# Side-chain swaps in a minibinder for D-inositol-3-phosphate glycosyltransferase

The target is D-inositol-3-phosphate glycosyltransferase.

Target sequence: MPNGISPTSPDERDRERAIQTFHLPQNNVLLYCGQLNWKKNILRILQACALLKKDGRTFTLVLAGQGPDKQSIIDRAEELDLLGNILFTGHITDERLLNGLYQAATLFLFPSMYDTSGLVVKEAAAMGTPSAVVENSGAAEQIVDGQTGFICQDNDQSLLSVIEFALDHPNNTKSIGSNAKKALCVSWDCILDSVIERYEHLR

Starting binder sequence: SEMEELLRQVEEMIPALERRLEEMKAEGIPDEDEFEAILAILRALQAIQRAGGEGVPPDKIRRLLRVAREAA

Predicted structure:
């Protein structure tokens, strides 16, 4: 076995714990993990979800993290009549709980154009959960659209179409997630290099 | 063994980073990018500990511990 292969395998007990902890439904869970900062393009997530709600769709949007824009994100979600659909978890420091949350999600949403890498996209993939990312973003670099994830344009209708496809075709979506797990670089070398470089970049 | 010593250091650094993150929260998290980077280091240490070091390159553990010490 090559060195650095073996992020933790998905564990159904972790998934069940996350569902119980956060009172999540069994399906139609959309997840974002990261800073609650508008530069992550969270407005795109909210606007696509508002359209999804207007289409009469049932879903839960989980926003896991903290950030300087949390209150303004709450305010915008209220304006869009989305507060009943959104769960804010705060920072999750327990790795197993976070892994369970990735497993509980139907689709991971990461429309950031800011990030140079997609560490959270790789984390979701390691748990078998496919991501929706934006064309020409750093997060999109390792994704093959429709095979190992979803690449959309940076507009509401494009993201909405990906979300609707994922919710309407759960077996296809899980298969794409399984492909992502196999294809995306989740080795110890890749993960640890990304973590170390992220910190060193700030110095 | 080399790995046993590295894992001992991982075990020691986890609470140190937990304390650092709590300190940053008490200060209102003045640098969110730094907070997220330190949190990522903490999660990586937890994952190494859970794996018992299995499959983890020792050089990468050493590098991670170096940045963890700087972050603490």
């Amino acid at each position: 076995m090559p060195n650095g292969i073996s992020p933790t395998s998905p564990d159904e007990r972790d998934r069940e714990r996350a569902i119980q902890t956060f009172h999540l439904p069994q399906n139609n869970v959309l997840l974002y993990c990261g800073q609650l900062n508008w530069k992550k393009n969270i407005l795109r997530i909210l606007q696509a979800c508002a359209l999804l709600k207007k289409d009469g769709r049932t879903f839960t949007l989980v926003l896991a993290g903290q950030g300087p824009d949390k209150q303004s994100i709450i305010d915008r979600a209220e304006e869009l009549d989305l507060l009943g659909n959104i769960l804010f978890t705060g920072h999750i420091t327990d790795e197993r709980l976070l892994n369970g949350l990735y497993q509980a999600a139907t689709l991971f949403l990461f429309p950031s154009m800011y990030d140079t890498s997609g560490l959270v996209v790789k984390e979701a993939a390691a748990m078998g959960t496919p991501s929706a990312v934006v064309e020409n973003s750093g997060a999109a670099e390792q994704i093959v659209d429709g095979q190992t994830g979803f690449i959309c344009q940076d507009n509401d209708q494009s993201l909405l179409s990906v979300i609707e496809f994922a919710l309407d075709h759960p077996n296809n979506t899980k298969s794409i997630g399984s492909n992502a797990k196999k294809a995306l670089c989740v080795s110890w070398d890749c993960i640890l290099d990304s973590v170390i470089e992220r910190y060193e970049h700030l110095r | 063994s080399e790995m046993e010593e590295l894992l001992r250091q991982v075990e020691e650094m986890i609470p140190a980073l937990e304390r650092r993150l709590e300190e940053m929260k008490a200060e209102g998290i003045p640098d969110e990018d730094e907070f997220e980077a330190i949190l990522a280091i903490l999660r990586a240490l937890q994952a190494i500990q859970r794996a018992g070091g299995e499959g983890v390159p020792p050089d990468k553990i050493r590098r991670l511990l170096r940045v963890a010490r700087e972050a603490a």

All structures here are computer models, so every effect on binding is a prediction and not a measurement.

Mutant 1. E70A likely leaves complex formation unaffected relative to the parent, meaning the best design so far, here the starting binder. E70, on the binder's third helix, forms a salt bridge with target R203, whereas alanine only grazes target Y199. Elsewhere, binder Q46 gains contact with target E95 and binder E32 leaves target Q35. The salt bridge appears dispensable, perhaps because water competes well for exposed charges. The parent keeps E70.

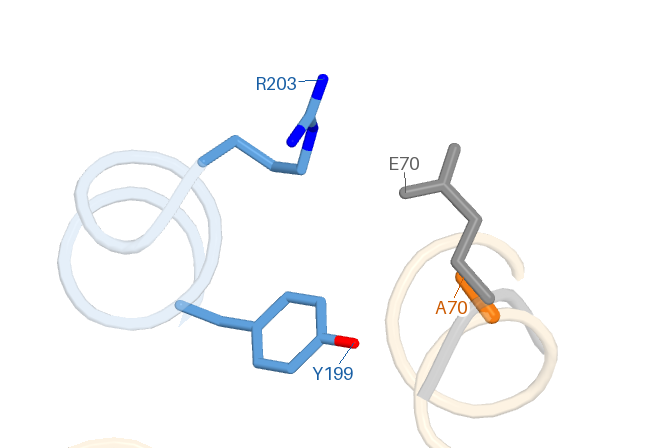
E70A near target Y199 and R203, with the old side chain in gray, the new one in orange and target residues in blue. In every panel, a dashed line is a polar contact in that particular model; only those that persist from model to model count as bonds in the text.

Mutant 2. Incorporating K25E is predicted to boost affinity greatly. K25, on the first helix, has no stable contact with the target, and glutamate merely brushes target H91. More happens on the second helix, where binder L42 now rests on target T93, and binder R43 and Q46 on target E95. Histidine can donate a hydrogen bond or carry a positive charge, so it may be a better neighbor for an acid than for lysine, letting this part of the binder settle closer. This mutant becomes the parent.

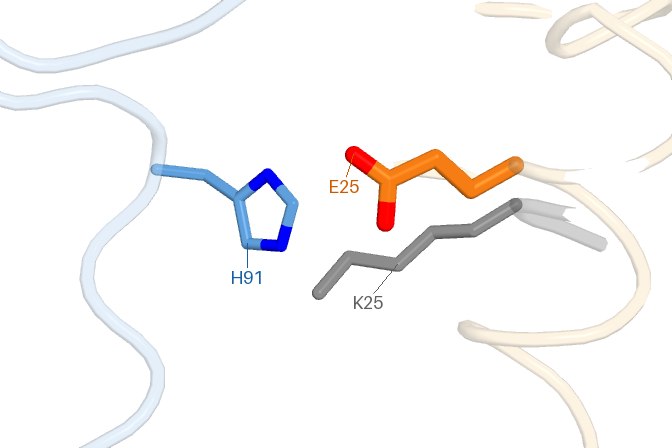
K25E beside target H91.

Mutant 3. Introduced into the binder, L39V gives a predicted affinity that is severely compromised. L39, on the second helix, lies against target T93, and the shorter valine makes no lasting contact. Binder L42 also loses T93. Binder R43 gives up its hydrogen bond to the backbone of target I92 and its contact with target E95, forming a salt bridge with target E123 instead. Leucine's reach seems to keep its neighbors in position, so removing even one carbon can have effects along the helix. L39 stays.

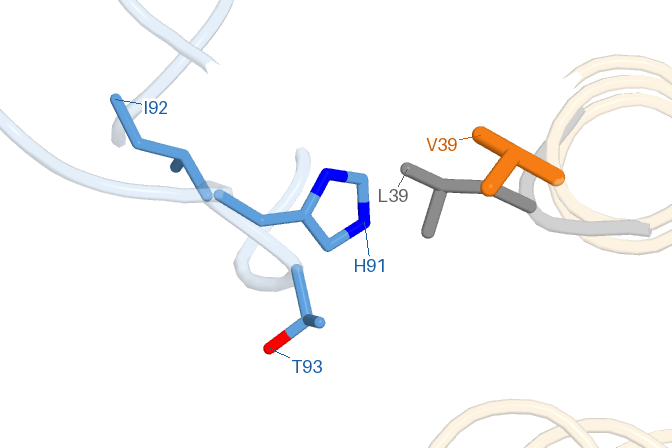
L39V with target H91, I92 and T93.

Mutant 4. With the parent as the baseline, E54K raises predicted affinity for the target. Position 54 sits in the loop between the second and third helices, and both side chains only skim target W188. The contacts do not explain the gain. A longer-range attraction to acidic target residues such as D189 and D193 is possible, but that is conjecture. E54K is carried forward.

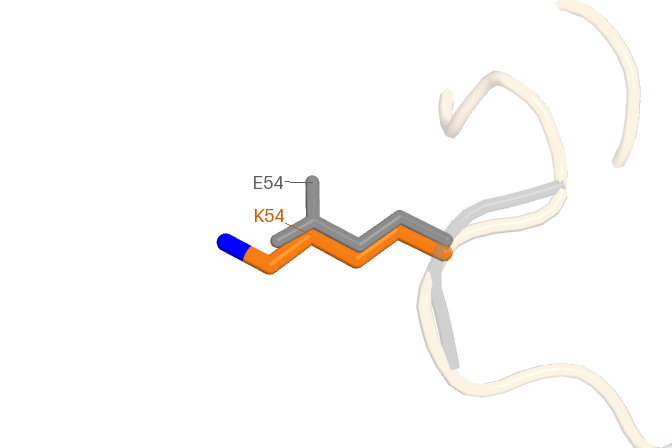
E54K, with no target residue close enough to be drawn.

Mutant 5. What Q49R does, basically, is reduce predicted binding. Neither glutamine nor arginine holds a contact with the target from this position on the second helix. Binder K60 gains a salt bridge with target D189, but binder E32 loses target Q35, binder D33 loses a hydrogen bond to target Y114, and binder A47 leaves target E95. These scattered changes suggest a shift in how the binder sits, though they do not reveal why arginine would cause it. The parent keeps Q49.

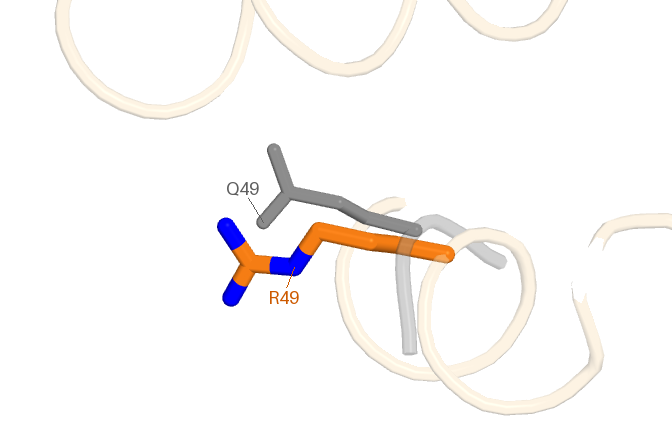
Q49R, with no target residue near enough to appear.

Mutant 6. With E25R assessed, the binder is predicted to underperform the parent by a wide margin. Arginine, like the glutamate it replaces, only brushes target H91. However, binder L42 and R43 both come away from target T93, and binder D33 loses its hydrogen bond to target Y114. Lysine and arginine have now both fared far worse than glutamate here, which suggests that positive charge is unwelcome beside H91. E25 is retained.

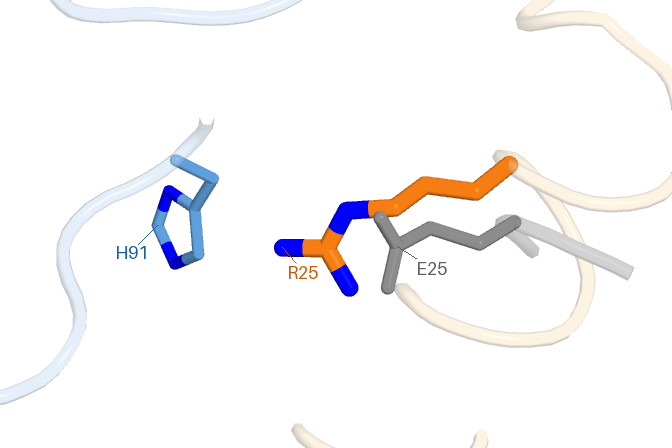
E25R next to target H91.

Mutant 7. Together, E18R, E32I, A44Q and R66E likely favor complex formation. Positions 18 and 66, on the first and third helices, have no stable target contact before or after. On the second helix, I32 keeps glutamate's contact with target Q35 and trades target P68 for G67. A44 reaches only target V195, while Q44 also lies against target I191 and L192, plausibly filling more of this hydrophobic patch with its methylene groups. Binder E25 gains a hydrogen bond to target H91, and binder D33 loses the one to target Y114. No single swap can be credited, and all four pass into the new parent.

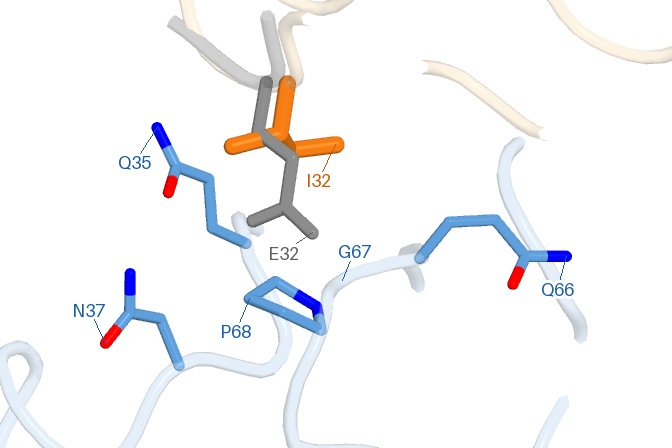
E32I among target Q35, N37, Q66, G67 and P68.

Mutant 8. Incorporating L42K is expected to reduce affinity sharply. L42, on the second helix, rests on target T93, which lysine hardly reaches. Binder Q46 loses its hydrogen bond to the T93 backbone, binder E25 no longer lies against target H91, and binder I32 leaves target G67. Leucine's branched, nonpolar end probably covers the threonine in a way that a flexible chain with a charged, water-seeking tip cannot. The parent keeps L42.

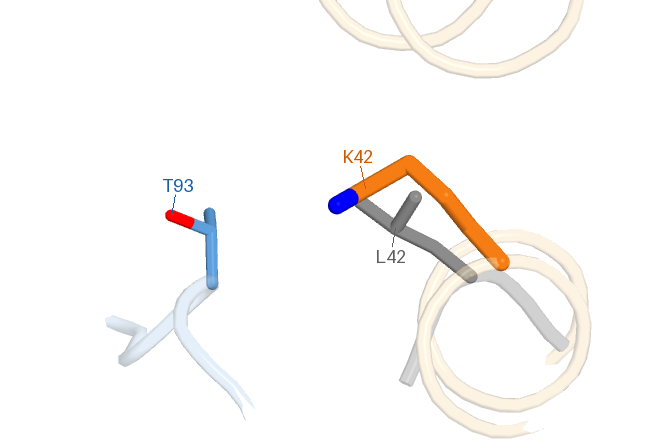
L42K beside target T93.

Mutant 9. Introduced into the binder, E25F gives a predicted affinity that is about conserved. Glutamate both lies against target H91 and hydrogen-bonds to it. Phenylalanine keeps only the packing, and binder L39 loses its own contact with H91. A negative charge therefore seems unnecessary at position 25, and an aromatic ring against the histidine may make up for the missing hydrogen bond. With no clear gain, E25 stays.

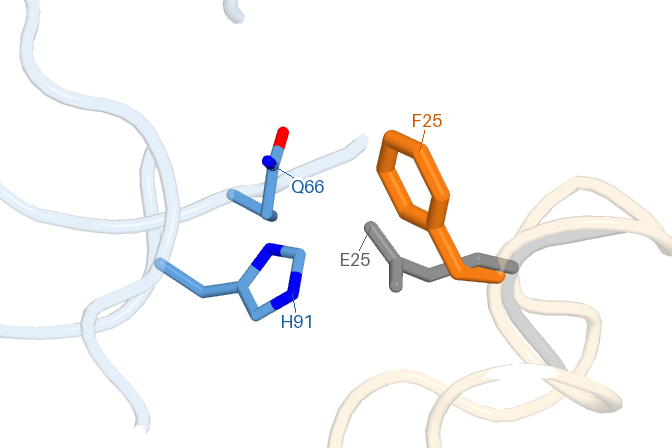
E25F with target Q66 and H91.

Mutant 10. With the parent as the baseline, L39F lowers predicted affinity for the target substantially. Phenylalanine touches target H91 and T93 just as leucine does, but its neighbors change. Binder E25 loses its hydrogen bond to H91. Binder R43 loses T93 and its hydrogen bond to the target I92 backbone, turning to target E123 as it does with L39V. Since a smaller and a larger side chain both displace R43, position 39 appears to need a close match in shape as well as hydrophobicity. L39 is kept.

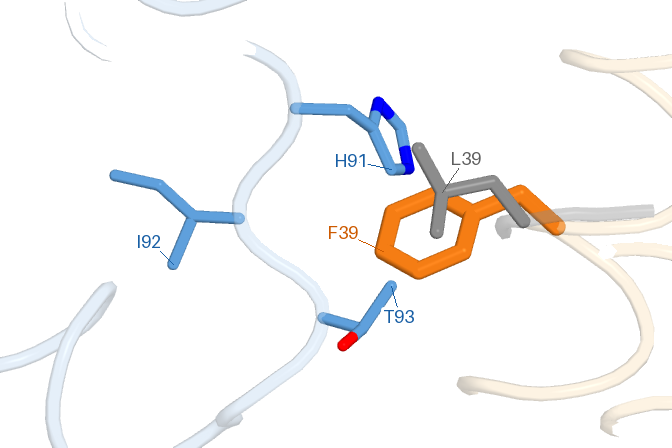
L39F against target H91, I92 and T93.

Mutant 11. What E25A does, basically, is reduce predicted binding. Alanine cannot make glutamate's hydrogen bond and scarcely reaches target H91. Binder L39 also loses H91 and binder R43 loses target T93, although binder I38 gains target Y199. Taken with the earlier swaps, this suggests that avoiding positive charge at position 25 is only part of the story, and that the side chain should also engage the histidine. The parent keeps E25.

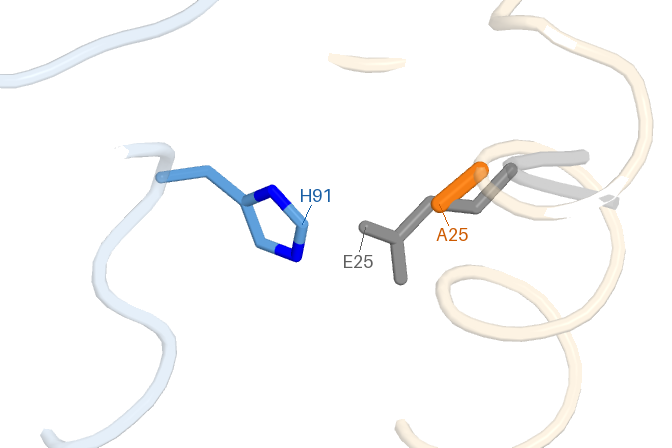
E25A near target H91.

Mutant 12. With V56L assessed, the binder is predicted to perform like the parent. This loop residue lies against target W188, and leucine extends the contact to target L192. Binder Q44 gains a hydrogen bond to W188, binder A51 gains contact with W188, and binder A47 reaches target P7. In exchange, binder I41, Q44 and I48 lose target V195, I191 and L192, respectively. The larger side chain seems to redistribute the packing without improving it. V56 stays.

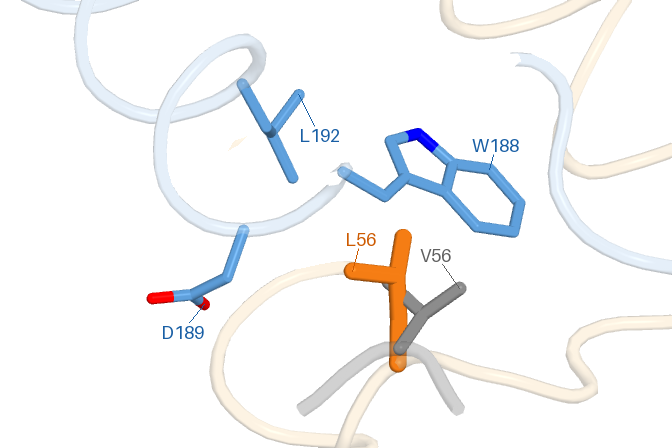
V56L with target W188, D189 and L192.

Mutant 13. Together, E25M, L42K, R43K and Q44T likely disfavor complex formation strongly. M25 leaves target H91 and only grazes target Q66, while K42 loses target T93. K43 pairs with target E123, abandoning arginine's hydrogen bond to the target I92 backbone and its contacts with target T93, E95 and L98. The shorter T44 barely reaches target I191, L192 and V195. Binder Q46 also loses its hydrogen bonds to the target backbone. L42K is very damaging alone and could account for the result, so the cost of the other swaps is unknown. None is kept.

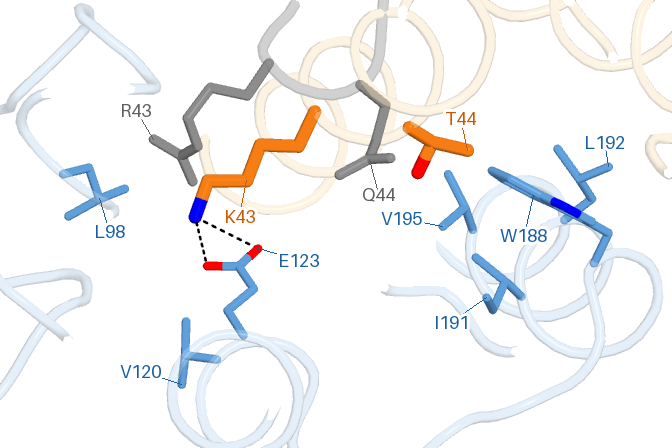
R43K and Q44T with target L98, V120, E123, W188, I191, L192 and V195.

Mutant 14. Incorporating E36W, L42I, R43F and R50M, all on the second helix, is predicted to reduce affinity greatly. W36 lies on target G34 and G65 in place of glutamate's contact with target Q35, and I42 loses target T93. F43 still touches target T93, E95 and L98, but it has no side-chain donor for the target I92 backbone. M50 gives up the salt bridge with target E95 and the contact with target T8, though it also removes a positive charge from beside target R96. Binder R18 and Q46 form new hydrogen bonds, apparently without making up the losses. The swaps cannot be judged separately, and the parent is unchanged.

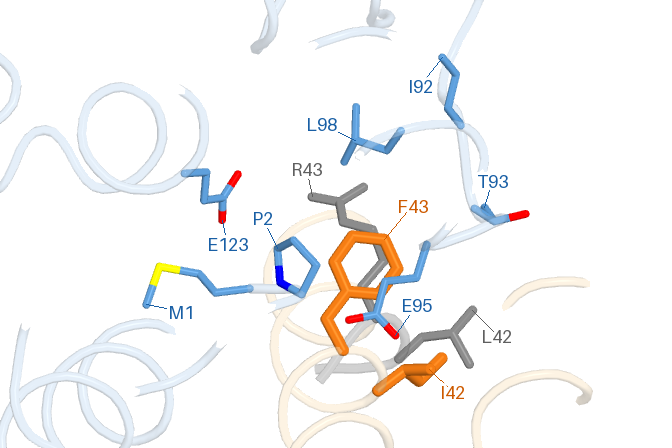
R43F and L42I with target M1, P2, I92, T93, E95, L98 and E123.

Mutant 15. Introduced together, L42S, I48W, R50D and K60H give a predicted affinity that is badly compromised. The small, polar S42 loses target T93. W48 keeps isoleucine's contact with target W188 but not with target L192. D50 makes no stable contact, so the salt bridge with target E95 disappears. On the third helix, H60 touches target D189 but loses lysine's contact with L192 and its salt bridge with target D193. Binder R43 and Q44 find new polar contacts with E95, while binder Q46 loses its hydrogen bonds to the target backbone. Any of these swaps could contribute to the drop, and none is carried forward.

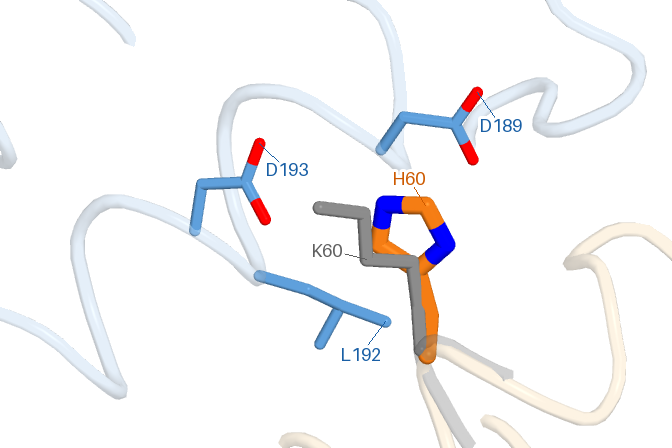
K60H with target D189, L192 and D193.

Mutant 16. With the parent as the baseline, R43Y lowers predicted affinity for the target. Tyrosine preserves the hydrogen bond to the target I92 backbone and the contacts with target T93, E95 and L98. It even adds packing on I92, and binder I38 gains target Y199, so lost contacts do not explain the result. Arginine's positive charge may suit the nearby acidic target residues E95 and E123, or its flexibility may allow a better fit. R43 stays.

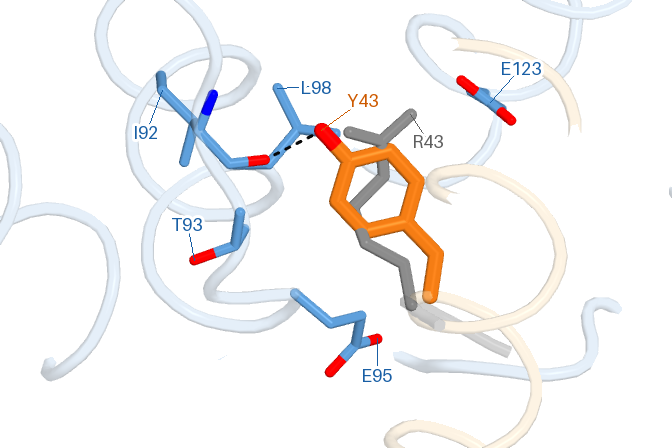
R43Y with target I92, T93, E95, L98 and E123.

The best design overall is mutant 7, which carries E18R, K25E, E32I, A44Q, E54K and R66E. It is predicted to bind far better than the starting binder, and its interface is modeled with confidence.

Final binder sequence: SEMEELLRQVEEMIPALRRRLEEMEAEGIPDIDEFEAILAILRQLQAIQRAGGKGVPPDKIRRLLEVAREAA

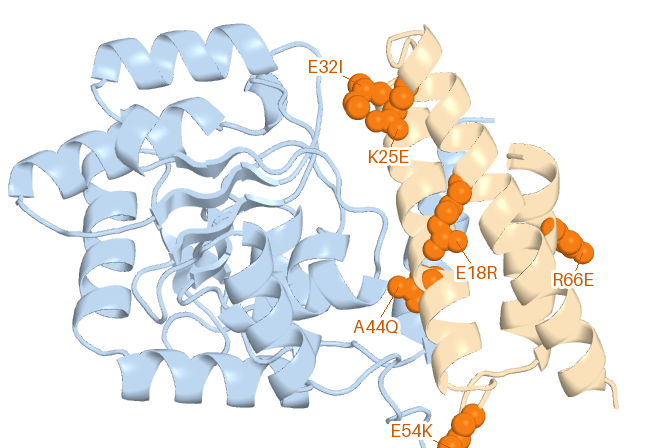
The whole final complex, with the target in pale blue, the binder in pale orange and the side chains that differ from the start as orange spheres.

The predictions favor, above all, a close fit along the target loop from H91 to T93 and the adjoining E95. Binder position 25 does best with a side chain that engages H91, such as glutamate or phenylalanine. Leucine is preferred at 39 over both valine and phenylalanine, and at 42 over lysine. Arginine is favored at 43, where it hydrogen-bonds to the target I92 backbone, and binder Q46 adds further hydrogen bonds to the target backbone.

The other main surface is the target helix bearing W188, I191, L192, V195, I196 and Y199. In the models it is covered by largely nonpolar binder residues, including I41, I48, V56, L64 and V67, along with Q44. Valine and leucine do about equally well at 56, and the other positions are not tested singly. Nor are binder R50 and K60, which form salt bridges with target E95 and D193. The salt bridge from binder E70 appears optional, while lysine is favored over glutamate at 54 for reasons the contacts leave open.

The predictions argue against positive charge at binder positions 25 and 42, alanine at 25, a change of size at 39, tyrosine at 43 and arginine at 49. They also give no reason to trade binder R43's hydrogen bond to the target backbone for a salt bridge with target E123, since every mutant that makes this exchange is predicted to bind far worse.